Q: What are the target and the starting design?

A: The target is a protein from Escherichia coli: MTRFQDYAGWILIKRWDFLHFGLTGTSAFDPAKNDPLSRAVLGEHSLEDGIDGFLGLTWNQELTATIDRLESLDRSELRKQFSIKRLNEMEIYPGVTFSEELEGQLFASIMFDMEKLISAYRRMLRQGNHALTVIVG

The starting binder is a nanobody: QVKLEESGGGLVQAGRSLRLSCAASEHLFRYYNMGWFRQAPGKERESVAVIRGFGGRTSYADSVKGRFTISRDNAKKTLYLQMNSLKPEDTAVYYCAAGRFFSREYSSWGQGTQVTVSS

In silico complex, binder last:
Amino acid sequence: MTRFQDYAGWILIKRWDFLHFGLTGTSAFDPAKNDPLSRAVLGEHSLEDGIDGFLGLTWNQELTATIDRLESLDRSELRKQFSIKRLNEMEIYPGVTFSEELEGQLFASIMFDMEKLISAYRRMLRQGNHALTVIVG
Amino acid sequence: QVKLEESGGGLVQAGRSLRLSCAASEHLFRYYNMGWFRQAPGKERESVAVIRGFGGRTSYADSVKGRFTISRDNAKKTLYLQMNSLKPEDTAVYYCAAGRFFSREYSSWGQGTQVTVSS
């Protein structure tokens, strides 16, 4: 008995908007048009309409390109661009305000979340699975 | 609860246009799905147009596709409905509604604004 769910692995990103901001400089609620890094976090294709939360799909054959985009990022440049002041101003979900003293710690946490996402995508690639990204509140 | 206040309703001749606005009190407006609903006398309330907070997708009732446009301005915390080529059948009280992006339910509703389209 074969169903789509039998060919897909699930990814839940708890701090998805912080990750999105760390990579793109924008909130997932206001992403740059057609930004490939936004799609790397949220999924290459949106599946949801009228459901609670959000589902994104990355086909197995797209995973190598998605992983390459994430791995090609220059972390030193991302760190230079990262600003808690800007994060607070942009109301990154769930809208909490951070002390600017925590900038290095928050950035490190975002980089850890990026590594976890890459690992999850590599697991899907090895298993021949598509990736379903779930975003909930 | 988000406080919602509609404006822009009125009496208009068929074929003309109106633009409805809905001002929201919510500081975190961008996290909300928003919609316009209408209720004609003796009928049940129906969805007219919705716009999601996440992803910005819109959808429309078949009866208004091509004539009505929903939009939002997150900086001004305002929802809009541009209603072109109005027909007498569009006569109703129009309501603004808001719900959290992770819910399909609308938990906050405005008081409504009357739109009357005459022949």

Numbering runs sequentially along each chain, not by an antibody scheme. All structures and binding changes here are a model's predictions rather than experimental observations.

Q: How does the nanobody sit?

A: In CDR1, R30 forms salt bridges with target D30 and E91, and Y31 lies against target F29, Y93 and P94. In CDR2, F54 nestles among target W16, A28, F29, L42, F54 and I135, while R52 and R57 meet target E48. In CDR3, F101 touches target W16, F29 and Y93, and R104 pairs with target D52. Each trial mutates the template, the best binder so far.

Q: What happens with G53A+R57W?

A: The pair is predicted to bind more tightly and becomes the template. The new methyl at CDR2 position 53 rests on target F29, which glycine only grazed. W57 gives up arginine's hydrogen bond to target S46, but keeps contact with target E48 and hydrogen-bonds to it. Binder F102 also gains a backbone hydrogen bond with target G53. Neither mutation can be credited alone.

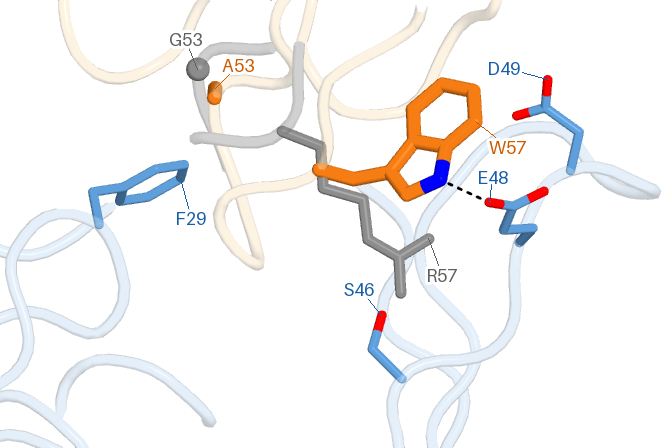
G53A+R57W near target F29, S46 and E48, with old side chains gray, new ones orange and target residues blue. In every panel, a dashed line is a polar contact in that particular model; a bond that most other predictions lack is treated as absent in the text.

Q: How does R30N fare?

A: It is predicted to bind far more weakly. R30 touches target F29 and pairs with target D30 and E91, whereas the variant cannot be placed reliably. Short, neutral asparagine cannot make those salt bridges, a likely cause.

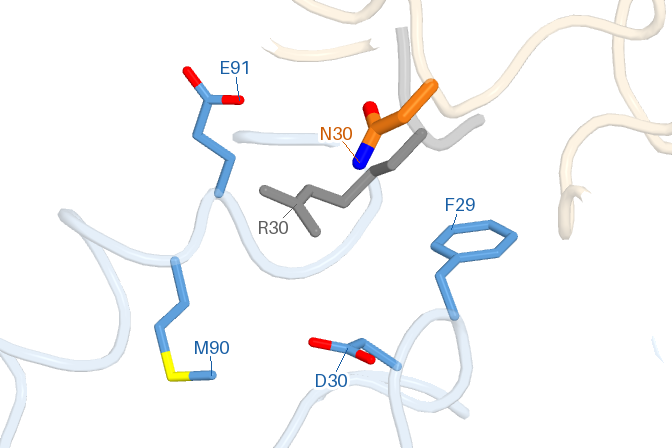
R30N beside target F29, D30 and E91.

Q: And Y31M+R104I?

A: Much weaker binding is predicted, with no trustworthy pose. Methionine lacks the ring and hydroxyl of Y31, which hydrogen-bonds to the backbone of target E91, Y93 and G95. Isoleucine removes a positive charge that, in this template, only skims the acidic target loop from D49 to D52. Either could be responsible.

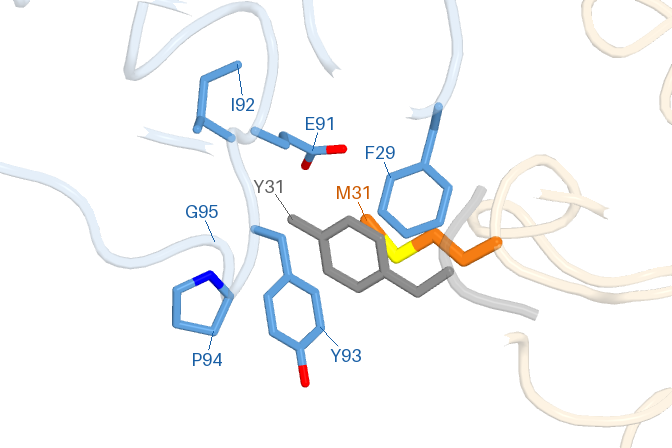
Y31M among target F29, E91, Y93, P94 and G95.

Q: What about Y31F?

A: This is also predicted to bind far more weakly, and its placement is uncertain. Phenylalanine keeps the ring that lies against target F29, Y93 and P94 and loses only the hydroxyl, suggesting that a hydrogen bond to the target backbone matters here.

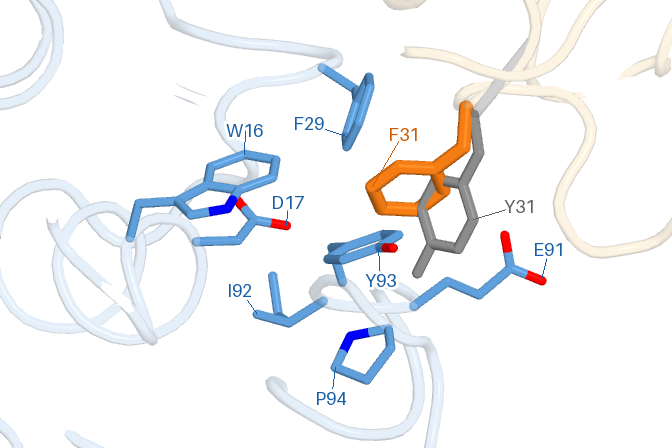
Y31F, laid onto the template's pose, near target F29, E91, Y93 and P94.

Q: What does R104W do?

A: The variant is predicted to bind much more weakly, again without a dependable pose. R104's faint contacts with target residues 49 to 52 do not explain so large a loss. Perhaps the acidic loop favors a nearby positive charge, or cannot accommodate a bulky ring.

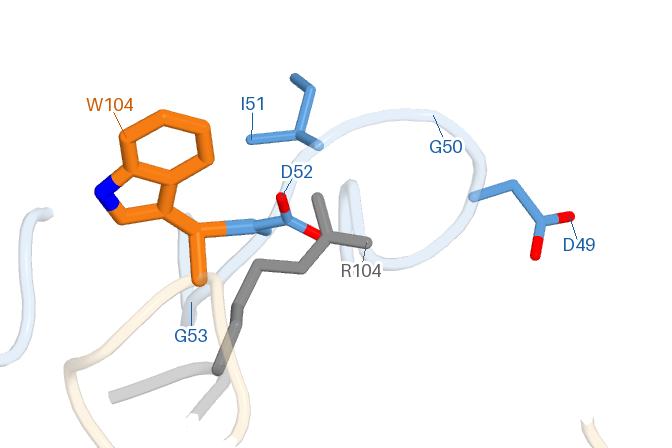
R104W beside target D49, G50, I51 and D52.

Q: What comes of the binder's F54I?

A: It is predicted to bind far more tightly and is carried forward. I54 keeps contact with target W16, F29, L42, F54 and I135, losing only A28. Binder G55 gains a backbone hydrogen bond with target A28, and W57 shifts from target E48 to H45 and S46. The smaller, branched side chain may let CDR2 settle better, even though R30's salt bridge to target D30 and Y31's hydrogen bond to target E91 disappear.

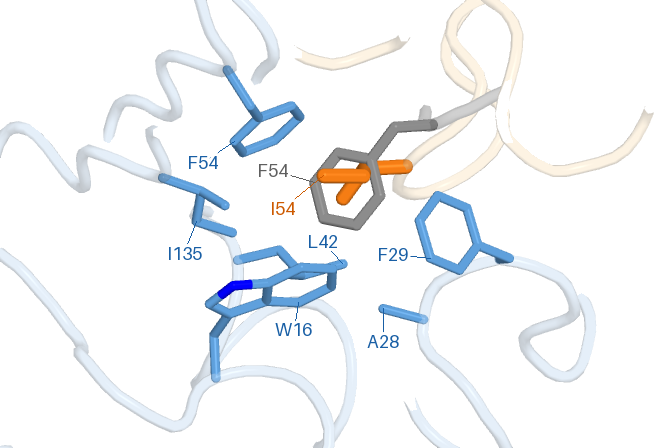
F54I among target W16, A28, F29, L42, F54 and I135.

Q: And S103V?

A: Predicted binding is essentially unchanged, so the template stands. Serine and valine at this CDR3 position both merely brush target D52 and G53.

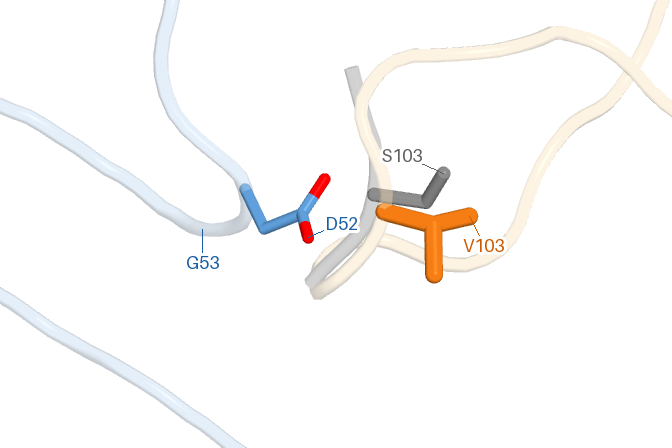
S103V next to target D52 and G53.

Q: How does I54L compare?

A: It is predicted to bind about as tightly, and I54 stays. Leucine trades target L42 for A28 and keeps the other hydrophobic contacts, while R30 regains its salt bridge to target D30. The pocket seems to accept either branched shape.

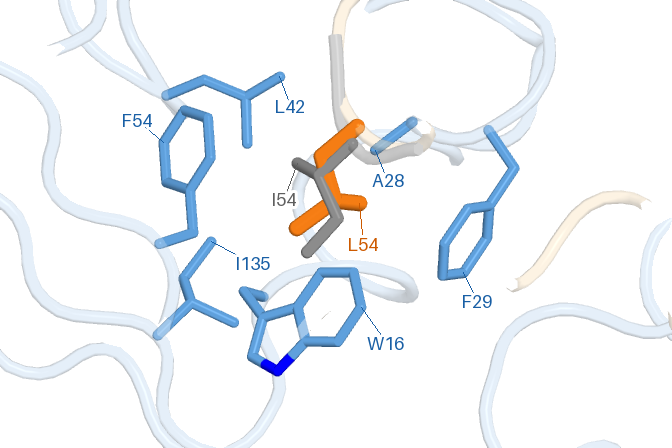
I54L among target W16, A28, F29, L42, F54 and I135.

Q: What about S59H?

A: No real change in binding is predicted. This CDR2 serine already hydrogen-bonds to target E48. Histidine keeps that bond and adds some packing, without enough benefit to replace the template.

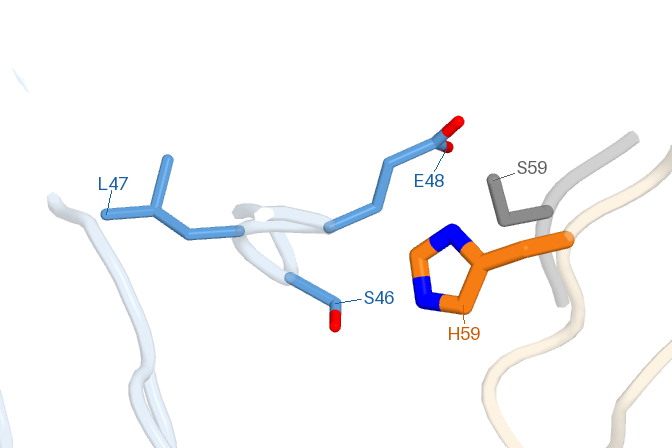
S59H near target S46, L47 and E48.

Q: And I54M?

A: This one is predicted to bind more weakly. Methionine loses target L42, but so does leucine, at no cost. More telling may be that G55 loses its bond to target A28 and W57 leaves target H45 and F54, although CDR1 regains polar contacts. A flexible, unbranched chain may seat CDR2 less well.

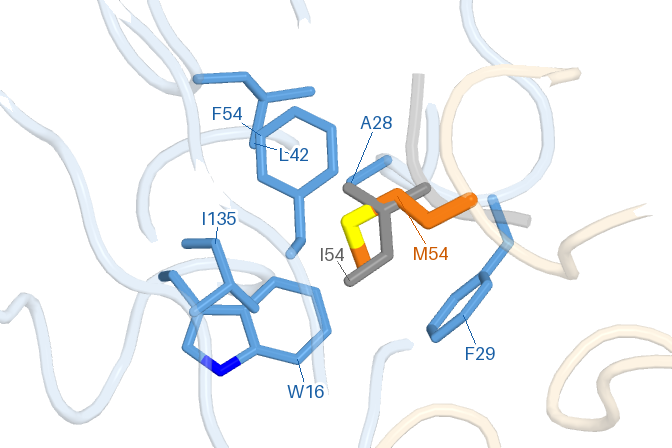
I54M among target W16, F29, L42, F54 and I135.

Q: What happens with R30N+G55Q?

A: The combination is predicted to bind more weakly. N30 still touches target F29 but loses the salt bridge to target E91. In CDR2, Q55 keeps the backbone bond to target A28, reaches target P31 and L42, and hydrogen-bonds to target S38. Given R30N's earlier result, the lost charge is the likelier cause, though G55Q's own effect is unknown.

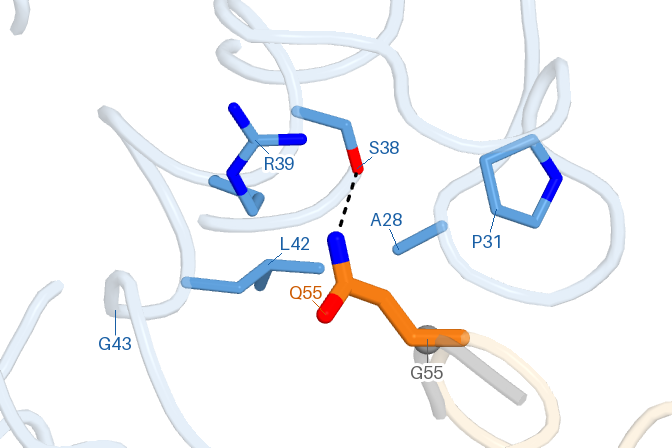
G55Q near target A28, P31, S38 and L42.

Q: And R52K+I54M?

A: Weaker binding is predicted here too. K52 preserves arginine's hydrogen bond to the backbone of target L47, while M54 exchanges target L42 for A28. Since I54M alone gives a similar outcome, lysine need not be at fault.

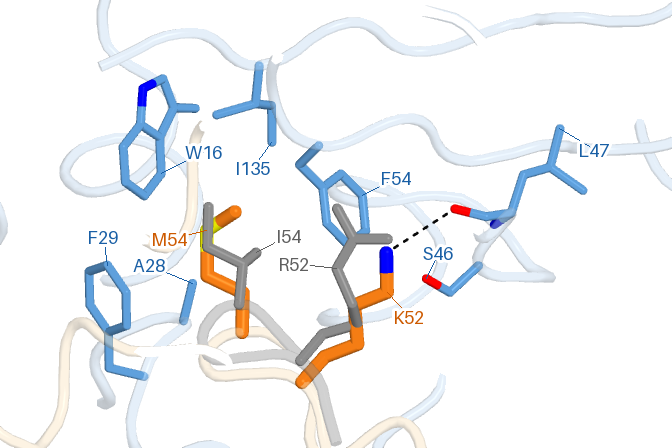
R52K+I54M near target W16, A28, F29, L47 and F54.

Q: What does F101K+F102L do?

A: The pair is predicted to bind more weakly. F101 lies against target W16, F29, Y93 and G137, whereas lysine finds no lasting partner. L102 loses the backbone hydrogen bond with target G53, and R104 moves toward target D49, losing its backbone bond to D52. A charge probably suits the aromatic patch poorly, but the two mutations cannot be separated.

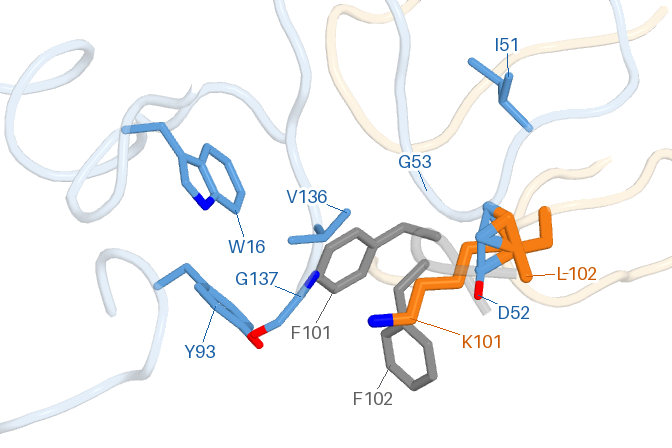
F101K+F102L near target W16, D52, G53, Y93 and G137.

Q: How about S59K?

A: Predicted binding holds about level, and serine stays. Lysine replaces the hydrogen bond to target E48 with a salt bridge and some packing. The cost of shedding water from both charges may cancel the attraction.

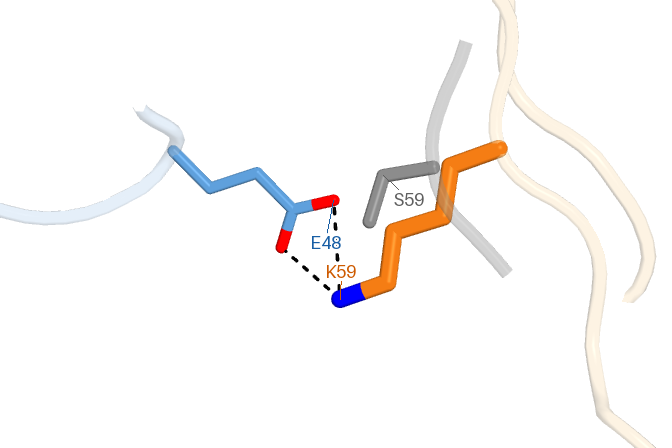
S59K beside target E48.

Q: And Y31R?

A: It is predicted to bind more tightly and becomes the template. By now Y31 lies against target F29 and Y93 without its earlier hydrogen bonds. Arginine keeps both contacts and hydrogen-bonds to the backbone of target P94, while R30 recovers its salt bridge with target D30. A long chain with a polar tip seems able to supply both packing and bonding.

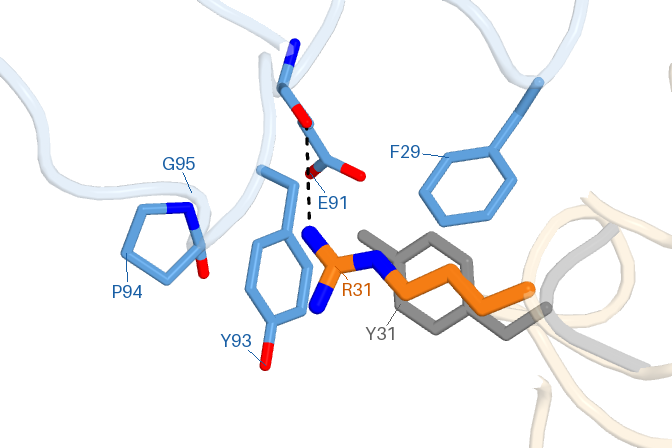
Y31R near target F29, Y93 and P94.

Q: What does R31F give?

A: The variant is predicted to bind far more weakly. Phenylalanine still touches target F29 and Y93, but the bond to target P94 is gone. Together with Y31F, this suggests that the position needs a hydrogen-bond donor.

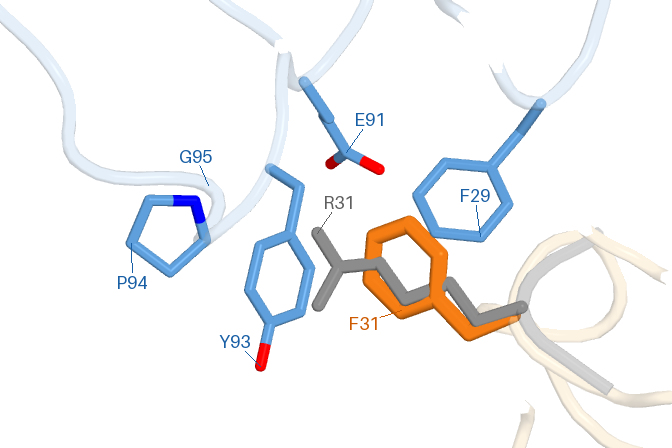
R31F near target F29, Y93 and P94.

Q: What about R52T?

A: It is predicted to bind about as well, leaving the template in place. R52 now hydrogen-bonds to the backbone of target G53, while threonine only grazes target S46. That bond appears dispensable.

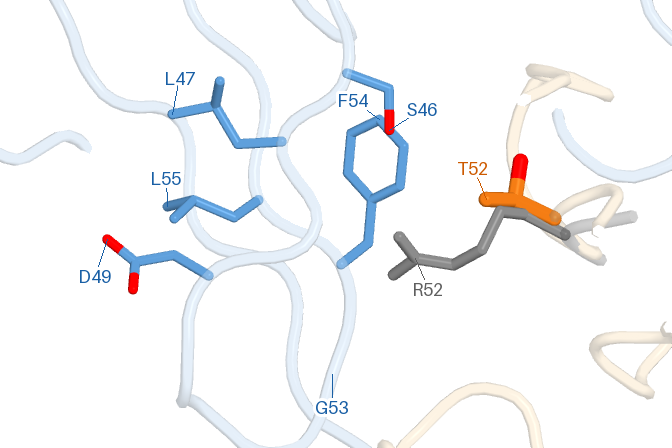
R52T near target S46 and G53.

Q: And R52I?

A: Again, predicted binding hardly moves, and arginine stays. Isoleucine swaps the bond to target G53 for hydrophobic contact with target F54, so the position seems tolerant of quite different chemistry.

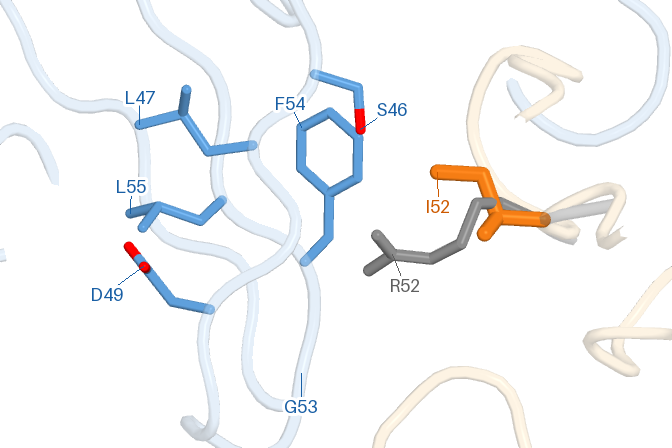
R52I near target G53 and F54.

Q: Which design is best overall?

A: The one carrying Y31R+G53A+F54I+R57W, which is predicted to bind far more tightly than the start, with a confidently modelled interface: QVKLEESGGGLVQAGRSLRLSCAASEHLFRRYNMGWFRQAPGKERESVAVIRAIGGWTSYADSVKGRFTISRDNAKKTLYLQMNSLKPEDTAVYYCAAGRFFSREYSSWGQGTQVTVSS

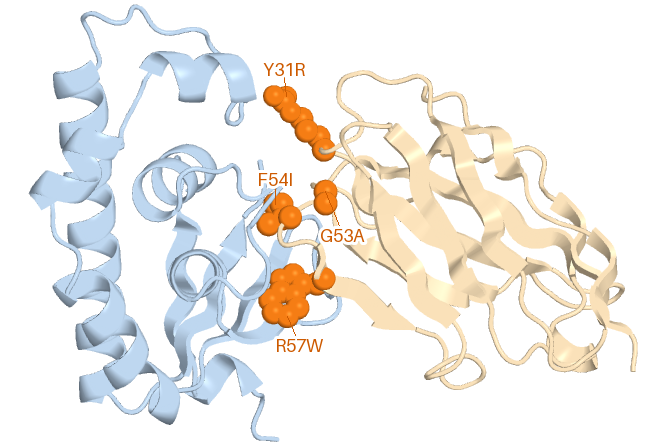
The final complex, with the target pale blue, the binder pale orange and side chains that differ from the start as orange spheres.

Q: What does this target want from a binder?

A: The predictions favor a branched aliphatic residue, isoleucine or leucine, at binder position 54, in the pocket around target W16, F29 and I135. They favor a hydrogen-bond donor at 31, best arginine among those tried, reaching the backbone near target P94. Arginines at 30 and 104 face acidic target loops and are worth keeping. A53 and W57 are supported only as a pair, as are F101 and F102. Positions 52, 59 and 103 tolerate the substitutions tried but gain little from them.

The predictions argue against phenylalanine or methionine at 54, phenylalanine at 31, asparagine at 30, tryptophan at 104, and F101K+F102L.